# Side-chain changes in a minibinder against an IS200-like transposase domain

The target is a transposase IS200-like domain-containing protein from the Bacteroidota/Chlorobiota group.

Target sequence: MPHSYNKIWIHAIWATKARIPLVHQNIEQNVYQFISNQLREQGCPVRIINGMPDHIHCLFLLNPQKSIAEVIKQIKGSSSHFINQNNLIPEKFAWQTGYAAYSVSESGIEKVFQYIKCQKMHHRKKSFQEEYDAFIKLYGLNEH

Starting binder sequence: QSAARVRFYFDSDVLVIEVVLPSGFSIYLGFGEDDGGEEAEEMAAPFFQALAERYGFSEEELEEKFRKMFRERFENQ

A model of the two together, with the target as the first chain:
């Protein structure tokens, strides 16, 4: 039987409003699990979610019946509501304006997975902005 | 032979900036109504700068198009 290859793996990244470090280790797994469940409910299998208190990385398979914009808008909206309704932090929570999403080739999936898995180590030395700027180079090099 | 391509469009009330690099790698930035125009432009600016430096796009033209489309859709209340 032929394999059914899902065609579009997405590496999505977004930050907290004003990059305030609000998603601390005591709540991050609740937030990641909620986002993971929301992605799966939209027909988007999740490979990994990780991040820092000021931003999140998701690696997921895009449902071919949905757009990236549709999926991420729903995830950001529902997760901010979840955080606020359950008082996971004392402040009112909001995600920063916007997101970045990158296509990931099948050969690049493992490399992106390891990068996301090791987020806490990466950010001992690098800011989110430095990471954001570097991603175009990393993905461009991996496509050739 | 290949050049980077940039498209601006709306999808699900999200302003999307889609870039397809010469390698075929795709990048999507998305901004919604709840985003402030200045904050959205600040987040997009490094991306426009990189496109200008690496692929020859006009940073000013990209910023102007983004600002115009964002305002027209999200700031006419």

Every structure and every change in binding described here is computed, not measured.

## Round 1: Pro22 to Ala

Within the binder, the Pro22 to Ala change leaves predicted affinity for the target about the same. Position 22 lies in a loop, and neither residue makes lasting contact with the target, which probably explains the indifference. The starting design remains the reference, the best design so far, on which each new variant is built.

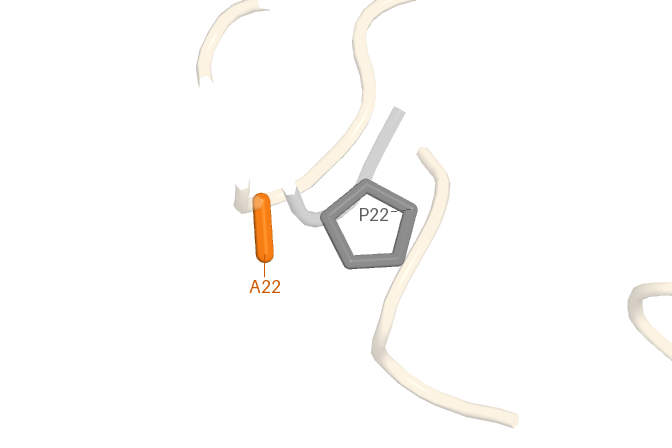
Pro22 to Ala, with the old binder laid onto the new pose, the old side chain gray and the new one orange; target residues, blue in the close-ups, are too distant to appear here. These views use one predicted model apiece and draw its polar contacts as dashes; the text goes by what most predictions agree on, which may be fewer bonds.

## Round 2: Tyr28 to Gln

Tyr28 to Gln, in the binder's third strand, is predicted to favor binding. Tyrosine rests against the target's Ile68 and Ala101. Glutamine keeps the Ile68 contact and the backbone pairing with Ala101, and it also lies against and hydrogen-bonds to the target's Tyr99. A slim side chain with a polar tip seems to suit this site better than a ring. Gln28 is carried into the reference.

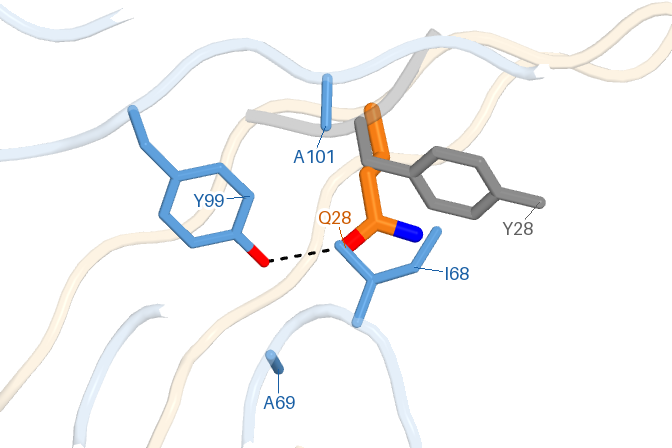
Tyr28 to Gln, near target Ile68, Tyr99 and Ala101.

## Round 3: Arg54 to Lys

The Arg54 to Lys variant is predicted to bind about as strongly as the reference. From the binder's helix, arginine hydrogen-bonds to the target's Asn142 and the backbone of Lys137, and touches Leu141. Lysine keeps the positive charge but only the Leu141 contact. The lost bonds apparently matter little, perhaps because water can replace them. Arg54 stays.

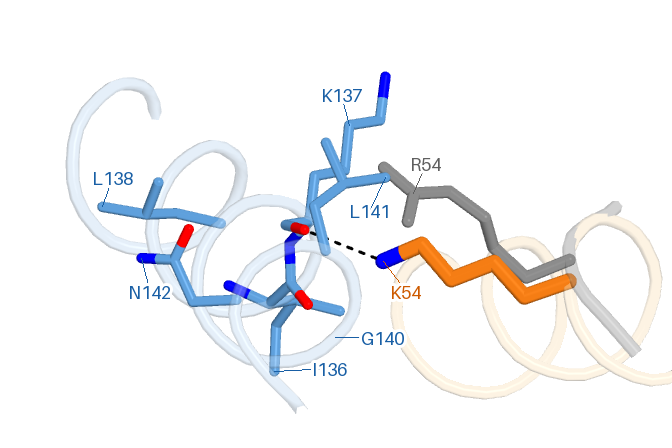
Arg54 to Lys, near target Lys137, Leu141 and Asn142.

## Round 4: Gln28 to Tyr and Arg54 to Thr

Together, Gln28 to Tyr and Arg54 to Thr decrease the binder's predicted affinity. Restoring tyrosine gives up the hydrogen bond to the target's Tyr99, while Thr54, like lysine before it, touches only the target's Leu141. Round 2 suggests that the reversal at position 28 explains at least part of the loss; the threonine's share is unknown. Neither mutation is kept.

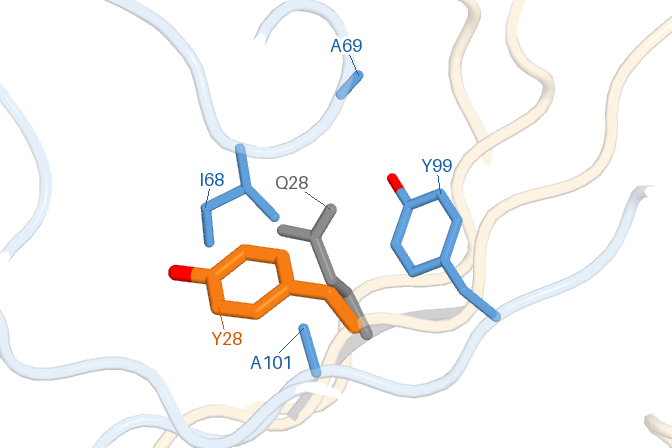
Gln28 to Tyr, near target Ile68, Tyr99 and Ala101.

## Round 5: Leu21 to Met

Leu21 to Met, in the binder's second strand, has a roughly neutral influence on modelled binding. Leucine only grazes the target's Gly140 and His144, and methionine only Gly140, so one hydrophobic residue replaces another at the margin of the interface. The bond from binder Arg54 to target Asn142 disappears, again without evident cost. The reference is unchanged.

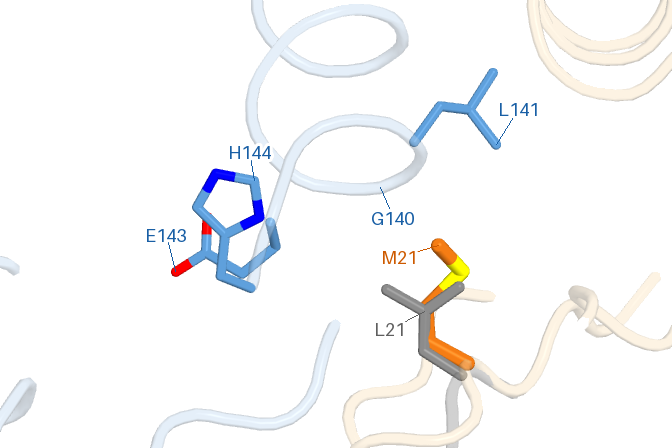
Leu21 to Met, near target Gly140 and His144.

## Round 6: Gly30 to Asn

The Gly30 to Asn variant is predicted to bind far less strongly than the reference. Gly30, in the binder's third strand, pairs backbone to backbone with the target's Tyr99. With asparagine, the binder cannot be placed reliably on the target, so there are no new contacts to interpret. A plausible inference is that the strands meet too closely here to admit this side chain. Glycine stays.

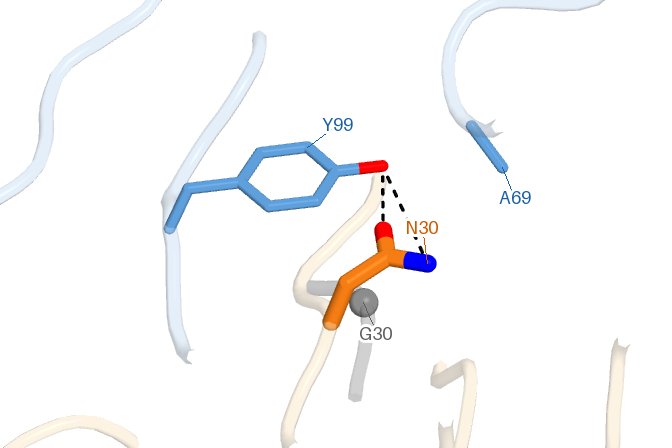
Gly30 to Asn, near target Ala69 and Tyr99.

## Round 7: Gly30 to Leu and Glu39 to His

Changing Gly30 to Leu and Glu39 to His sharply decreases predicted affinity. In the reference, Gly30 pairs with the target's Tyr99, whereas Glu39, in the helix, merely brushes the target's Gln96 and Thr97. The variant has no trustworthy bound arrangement. Round 6 makes crowding at position 30 the likelier cause, though the two mutations are not separated. Both are dropped.

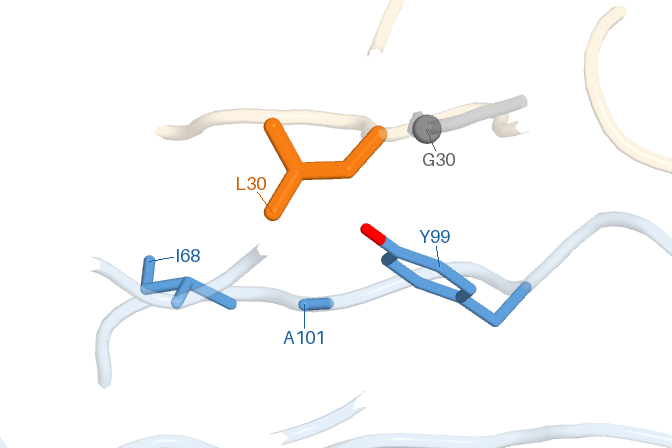
Gly30 to Leu, near target Ile68, Tyr99 and Ala101.

## Round 8: Gly30 to Trp

Gly30 to Trp strongly disfavors binding in the prediction. The binder again finds no dependable position, and the pairing with the target's Tyr99 can no longer be established. Since polar asparagine and aromatic tryptophan each do this alone, the difficulty probably lies in having a side chain of any real bulk, whatever its polarity. The reference keeps glycine.

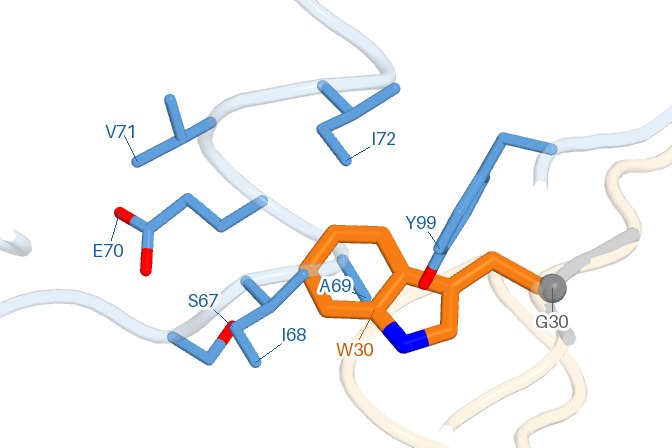
Gly30 to Trp, with the variant laid onto the earlier design's pose, near target Ile68, Ala69, Ile72 and Tyr99.

## Round 9: Ser26 to His and Gln49 to Gly

The variant with Ser26 to His and Gln49 to Gly is expected to bind less strongly than the reference. In the third strand, His26 preserves serine's backbone bonds to the target's Ser103. In the helix, Gly49 loses a faint contact with the target's Lys137.

Elsewhere, binder Ile27 and Asp35 reach target Gly140 and Gly98 respectively, while binder Arg54 lets go of Asn142. These shifts do not clearly explain the decline. Glycine tends to destabilize helices, but either mutation could be responsible, and neither is kept.

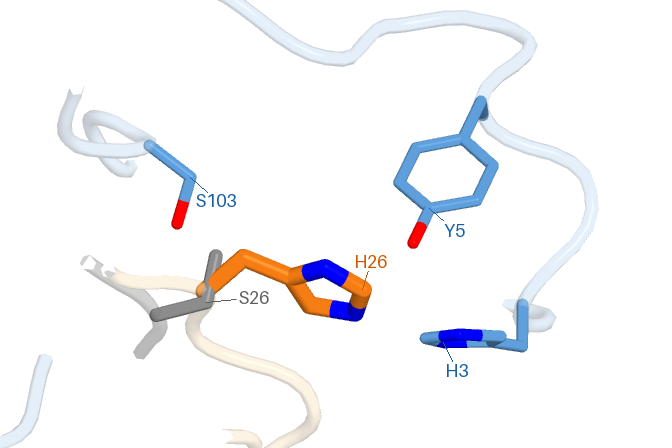
Ser26 to His, near target His3, Tyr5 and Ser103.

## Round 10: Gln28 to Leu and Gly30 to Leu

The combined Gln28 to Leu and Gly30 to Leu changes greatly reduce predicted affinity. Both original residues hydrogen-bond to the target's Tyr99, and the variant yields no credible complex. Leucine lacks glutamine's polar tip, but every earlier replacement of Gly30 has the same outcome, so little can be learned about Leu28 itself. The reference stands.

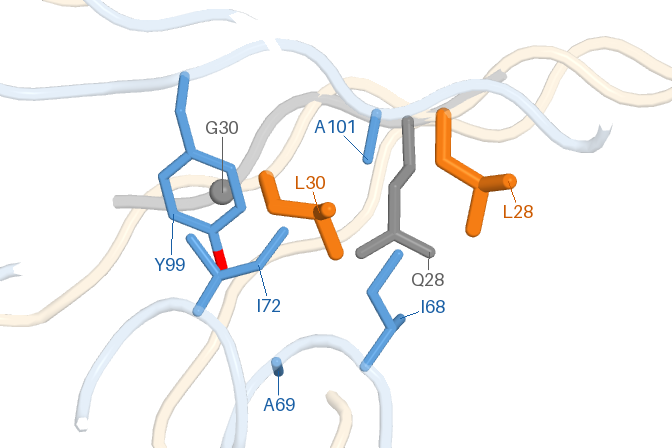
Gln28 to Leu and Gly30 to Leu, near target Ile68, Ala69, Tyr99 and Ala101.

## Round 11: Ile27 to Leu and Gln28 to Phe

Ile27 to Leu with Gln28 to Phe, both in the third strand, is predicted to disfavor binding. Leu27 leans on the target's Tyr102 as isoleucine does. Phe28 retains the target's Ile68 and the Ala101 pairing but loses Tyr99. In the helix, binder Pro46 gains target Asp133 and binder Arg54 loses its Asn142 bond. The missing Tyr99 interaction is a reasonable suspect, although this pair cannot establish it. Neither mutation is retained.

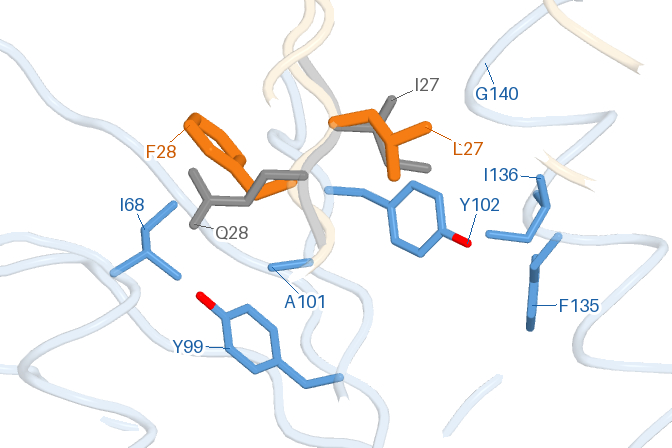
Ile27 to Leu and Gln28 to Phe, near target Ile68, Tyr99, Ala101 and Tyr102.

## Round 12: Leu21 to Val

The Leu21 to Val variant binds about as strongly as the reference in the prediction. Valine trades leucine's glancing contacts with the target's Gly140 and His144 for contact with Glu143. Together with round 5, this suggests that the position tolerates hydrophobic side chains of differing length and branching. Leucine stays.

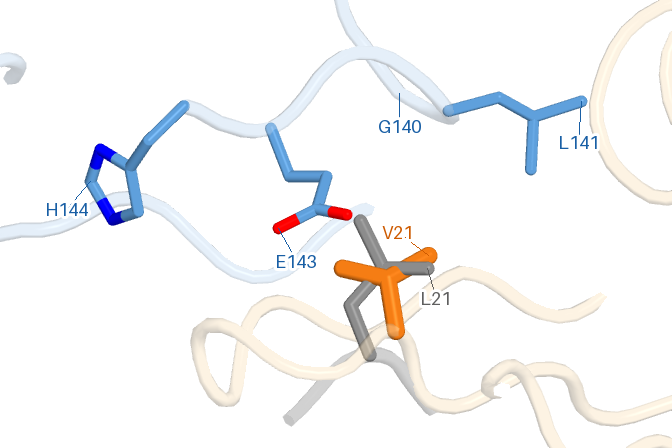
Leu21 to Val, near target Gly140, Glu143 and His144.

## Round 13: Gln49 to Asn

The Gln49 to Asn change does not appreciably alter the binder's predicted affinity. Shortening this helix side chain keeps the amide but removes its light touch on the target's Lys137. That contact appears dispensable, so its loss is unlikely to explain round 9. The reference keeps glutamine.

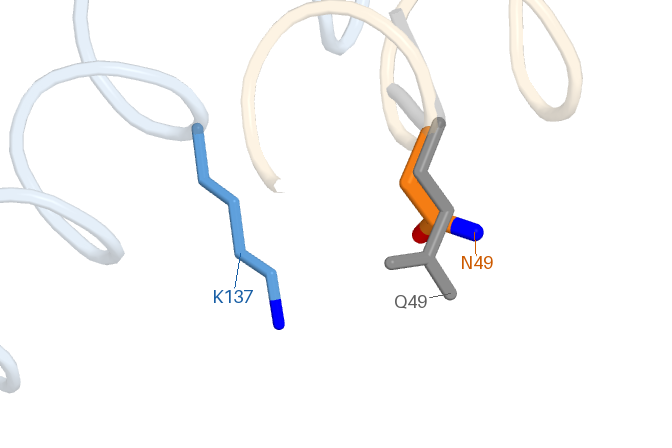
Gln49 to Asn, near target Lys137.

## Round 14: Ser12 to Lys and Gln28 to Met

Ser12 to Lys with Gln28 to Met strongly disfavors modelled binding. In a binder loop, serine hardly reaches the target's Lys73, whereas lysine forms a salt bridge with the target's Glu70. Met28 keeps target Ile68 and the Ala101 pairing but, lacking an amide, loses Tyr99. Binder Phe25 also leaves target Tyr102, and binder Leu21 meets Glu143.

The contacts do not fully explain so large a drop, and it cannot be assigned to one mutation. A new salt bridge is evidently no guarantee of a better design. Both mutations are discarded.

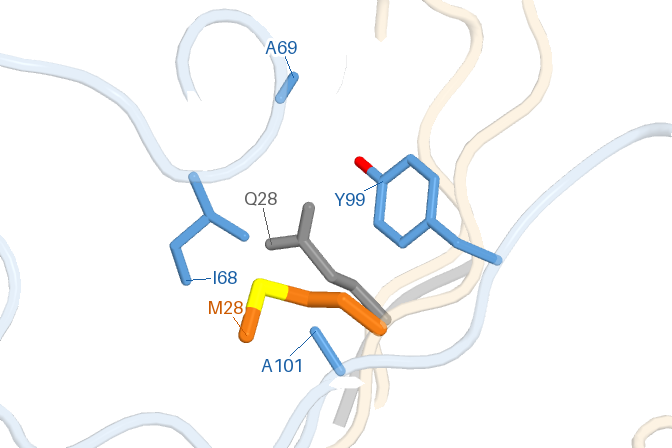
Gln28 to Met, near target Ile68, Tyr99 and Ala101.

## Round 15: Gln28 to Phe

The variant carrying only Gln28 to Phe is predicted to bind less strongly than the reference. The ring touches the target's Ile68 and the backbone still pairs with Ala101, but the contact and hydrogen bond with Tyr99 are gone. Binder Ile27 gains target Leu141 without making up the difference. This mutation could thus account for round 11, and it strengthens the inference that glutamine's advantage comes from engaging Tyr99. Gln28 stays.

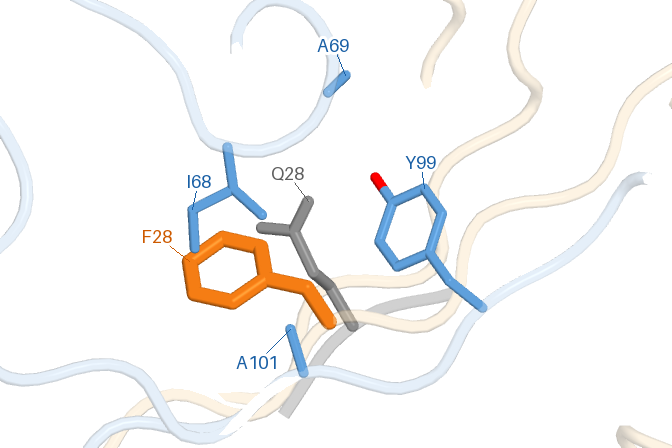
Gln28 to Phe, near target Ile68, Tyr99 and Ala101.

## Round 16: Leu29 to Trp

Within the binder's third strand, the Leu29 to Trp change decreases predicted affinity. Leucine sits against the target's Ala100; tryptophan keeps this contact and extends to Tyr132 and Ile136. The added contacts do not explain the loss. The large ring may crowd the space between the binder's strand and the target's helix. Leucine is retained.

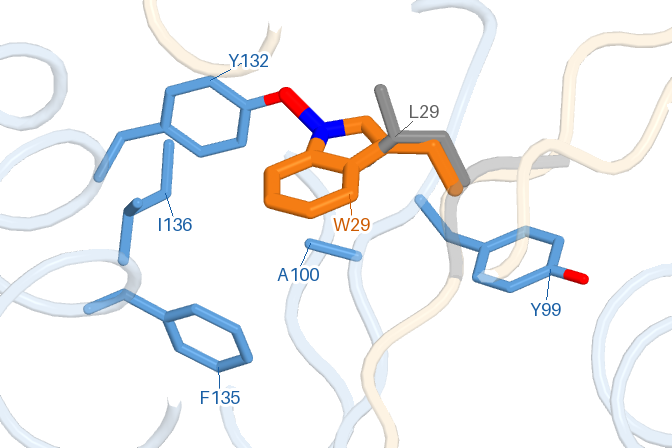
Leu29 to Trp, near target Ala100, Tyr132 and Ile136.

## Round 17: Met43 to Phe and Phe47 to Leu

Met43 to Phe with Phe47 to Leu, a turn apart in the binder's helix, is predicted to favor binding. Methionine touches the target's Gly98, Tyr99 and Tyr132, and its backbone hydrogen-bonds to Tyr132. Phe43 keeps all of this and also reaches Gln96 and Phe128. Leu47 maintains the contact with target Ile136, which binder Pro46 now joins, and binder Leu21 settles against target Leu141.

The ring at 43 may fill this aromatic-lined patch better while the smaller residue at 47 makes room. Neither mutation is tested alone, so the credit belongs to the pair, and both enter the reference.

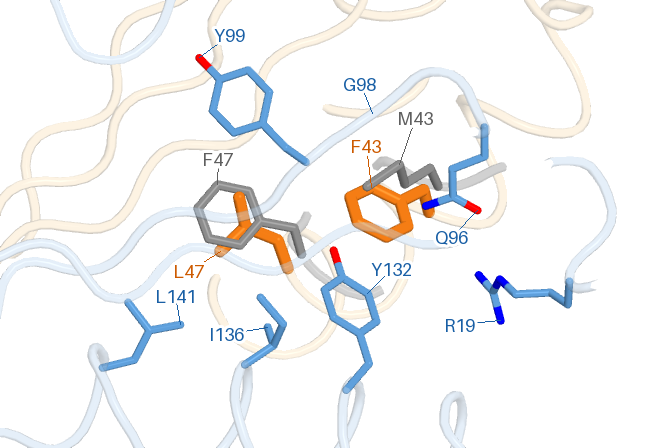
Met43 to Phe and Phe47 to Leu, near target Gln96, Gly98, Tyr99, Tyr132 and Ile136.

## Round 18: Gly32 to Gln

The Gly32 to Gln variant is predicted to bind more strongly than the reference. In the loop after the third strand, glycine only skims the target's Thr97. Gln32 hydrogen-bonds to Thr97 through its backbone and lies against the target's Lys73. Binder Asp35 and Ala50 lose their contacts with target Thr97 and Lys137 respectively. The likely gain is a longer stretch of backbone pairing, helped by a residue less flexible than glycine. Gln32 is carried forward.

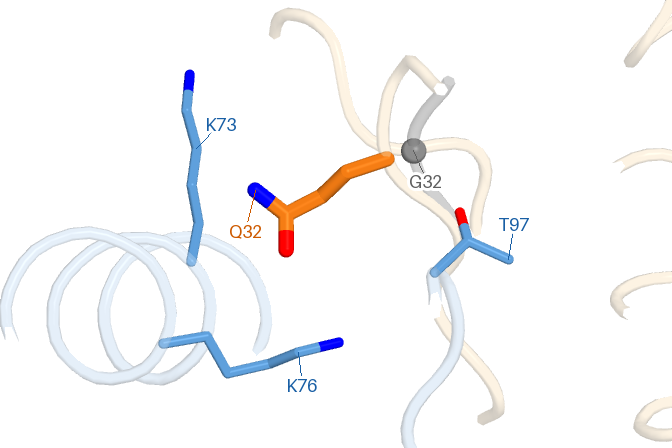
Gly32 to Gln, near target Lys73, Lys76 and Thr97.

## Round 19: Phe25 to Gly and Ile27 to Leu

Changing Phe25 to Gly and Ile27 to Leu leaves predicted affinity about the same. Removing the ring from the third strand gives up the target's Tyr102 and Gly140, leaving a faint contact with Ser103. Leu27 holds Tyr102 and spreads to the target's Ile136, Gly140 and Leu141. Binder Val19 also gains Leu141 as binder Arg54 loses it. Leucine may be compensating for the missing ring, since it does not spread this way in round 11, where Phe25 is present. The reference is unchanged.

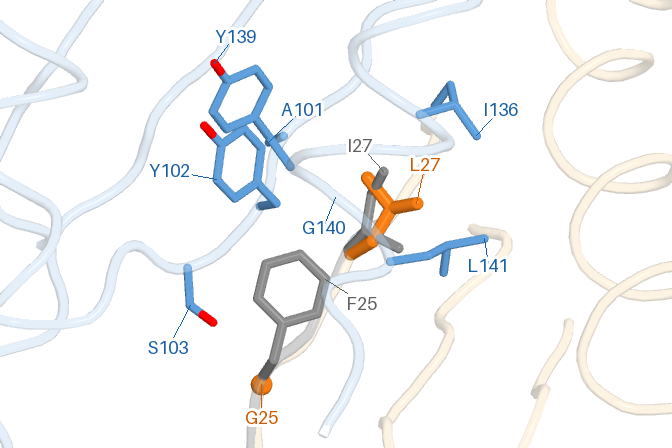
Phe25 to Gly and Ile27 to Leu, near target Tyr102, Ser103, Ile136, Gly140 and Leu141.

## The final design and what the predictions favor

The best design overall comes from round 18 and carries Tyr28 to Gln, Gly32 to Gln, Met43 to Phe and Phe47 to Leu. It is predicted to bind far more strongly than the starting design, and its interface is modelled with confidence.

Final binder sequence: QSAARVRFYFDSDVLVIEVVLPSGFSIQLGFQEDDGGEEAEEFAAPLFQALAERYGFSEEELEEKFRKMFRERFENQ

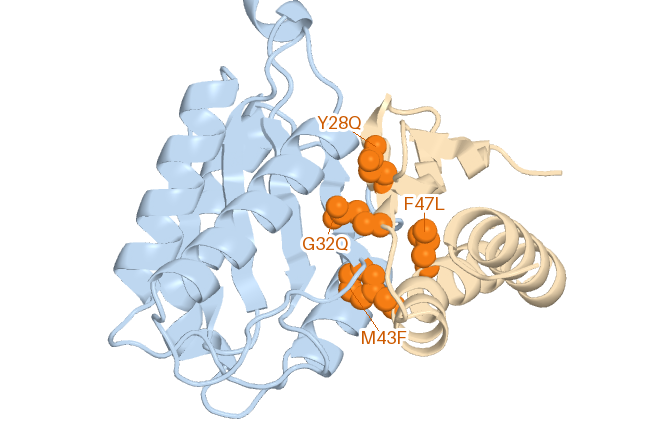
The final complex, with the target pale blue, the binder pale orange and the side chains that differ from the start as orange spheres.

The predictions favor a binder that lays a strand alongside the target's, with binder residues 26, 28, 30 and 32 pairing with target Ser103, Ala101, Tyr99 and Thr97. Along this stretch they favor glycine at 30, glutamine at 28 to hydrogen-bond to Tyr99, moderately sized leucine at 29, and glutamine over glycine at 32.

On the binder's helix, they favor Phe43 together with Leu47, covering the target's Phe128, Tyr132 and Ile136. Binder Asp11, Asp13 and Val14 meet the target's Ser67, Ala69 and Lys73, but their importance is untested. Binder positions 21, 22, 49 and 54 tolerate the single changes tried.

Above all, the predictions argue against adding bulk at binder position 30. They also disfavor tryptophan at 29 and aromatic rings at 28, or probably any residue there that gives up the hydrogen bond to the target's Tyr99.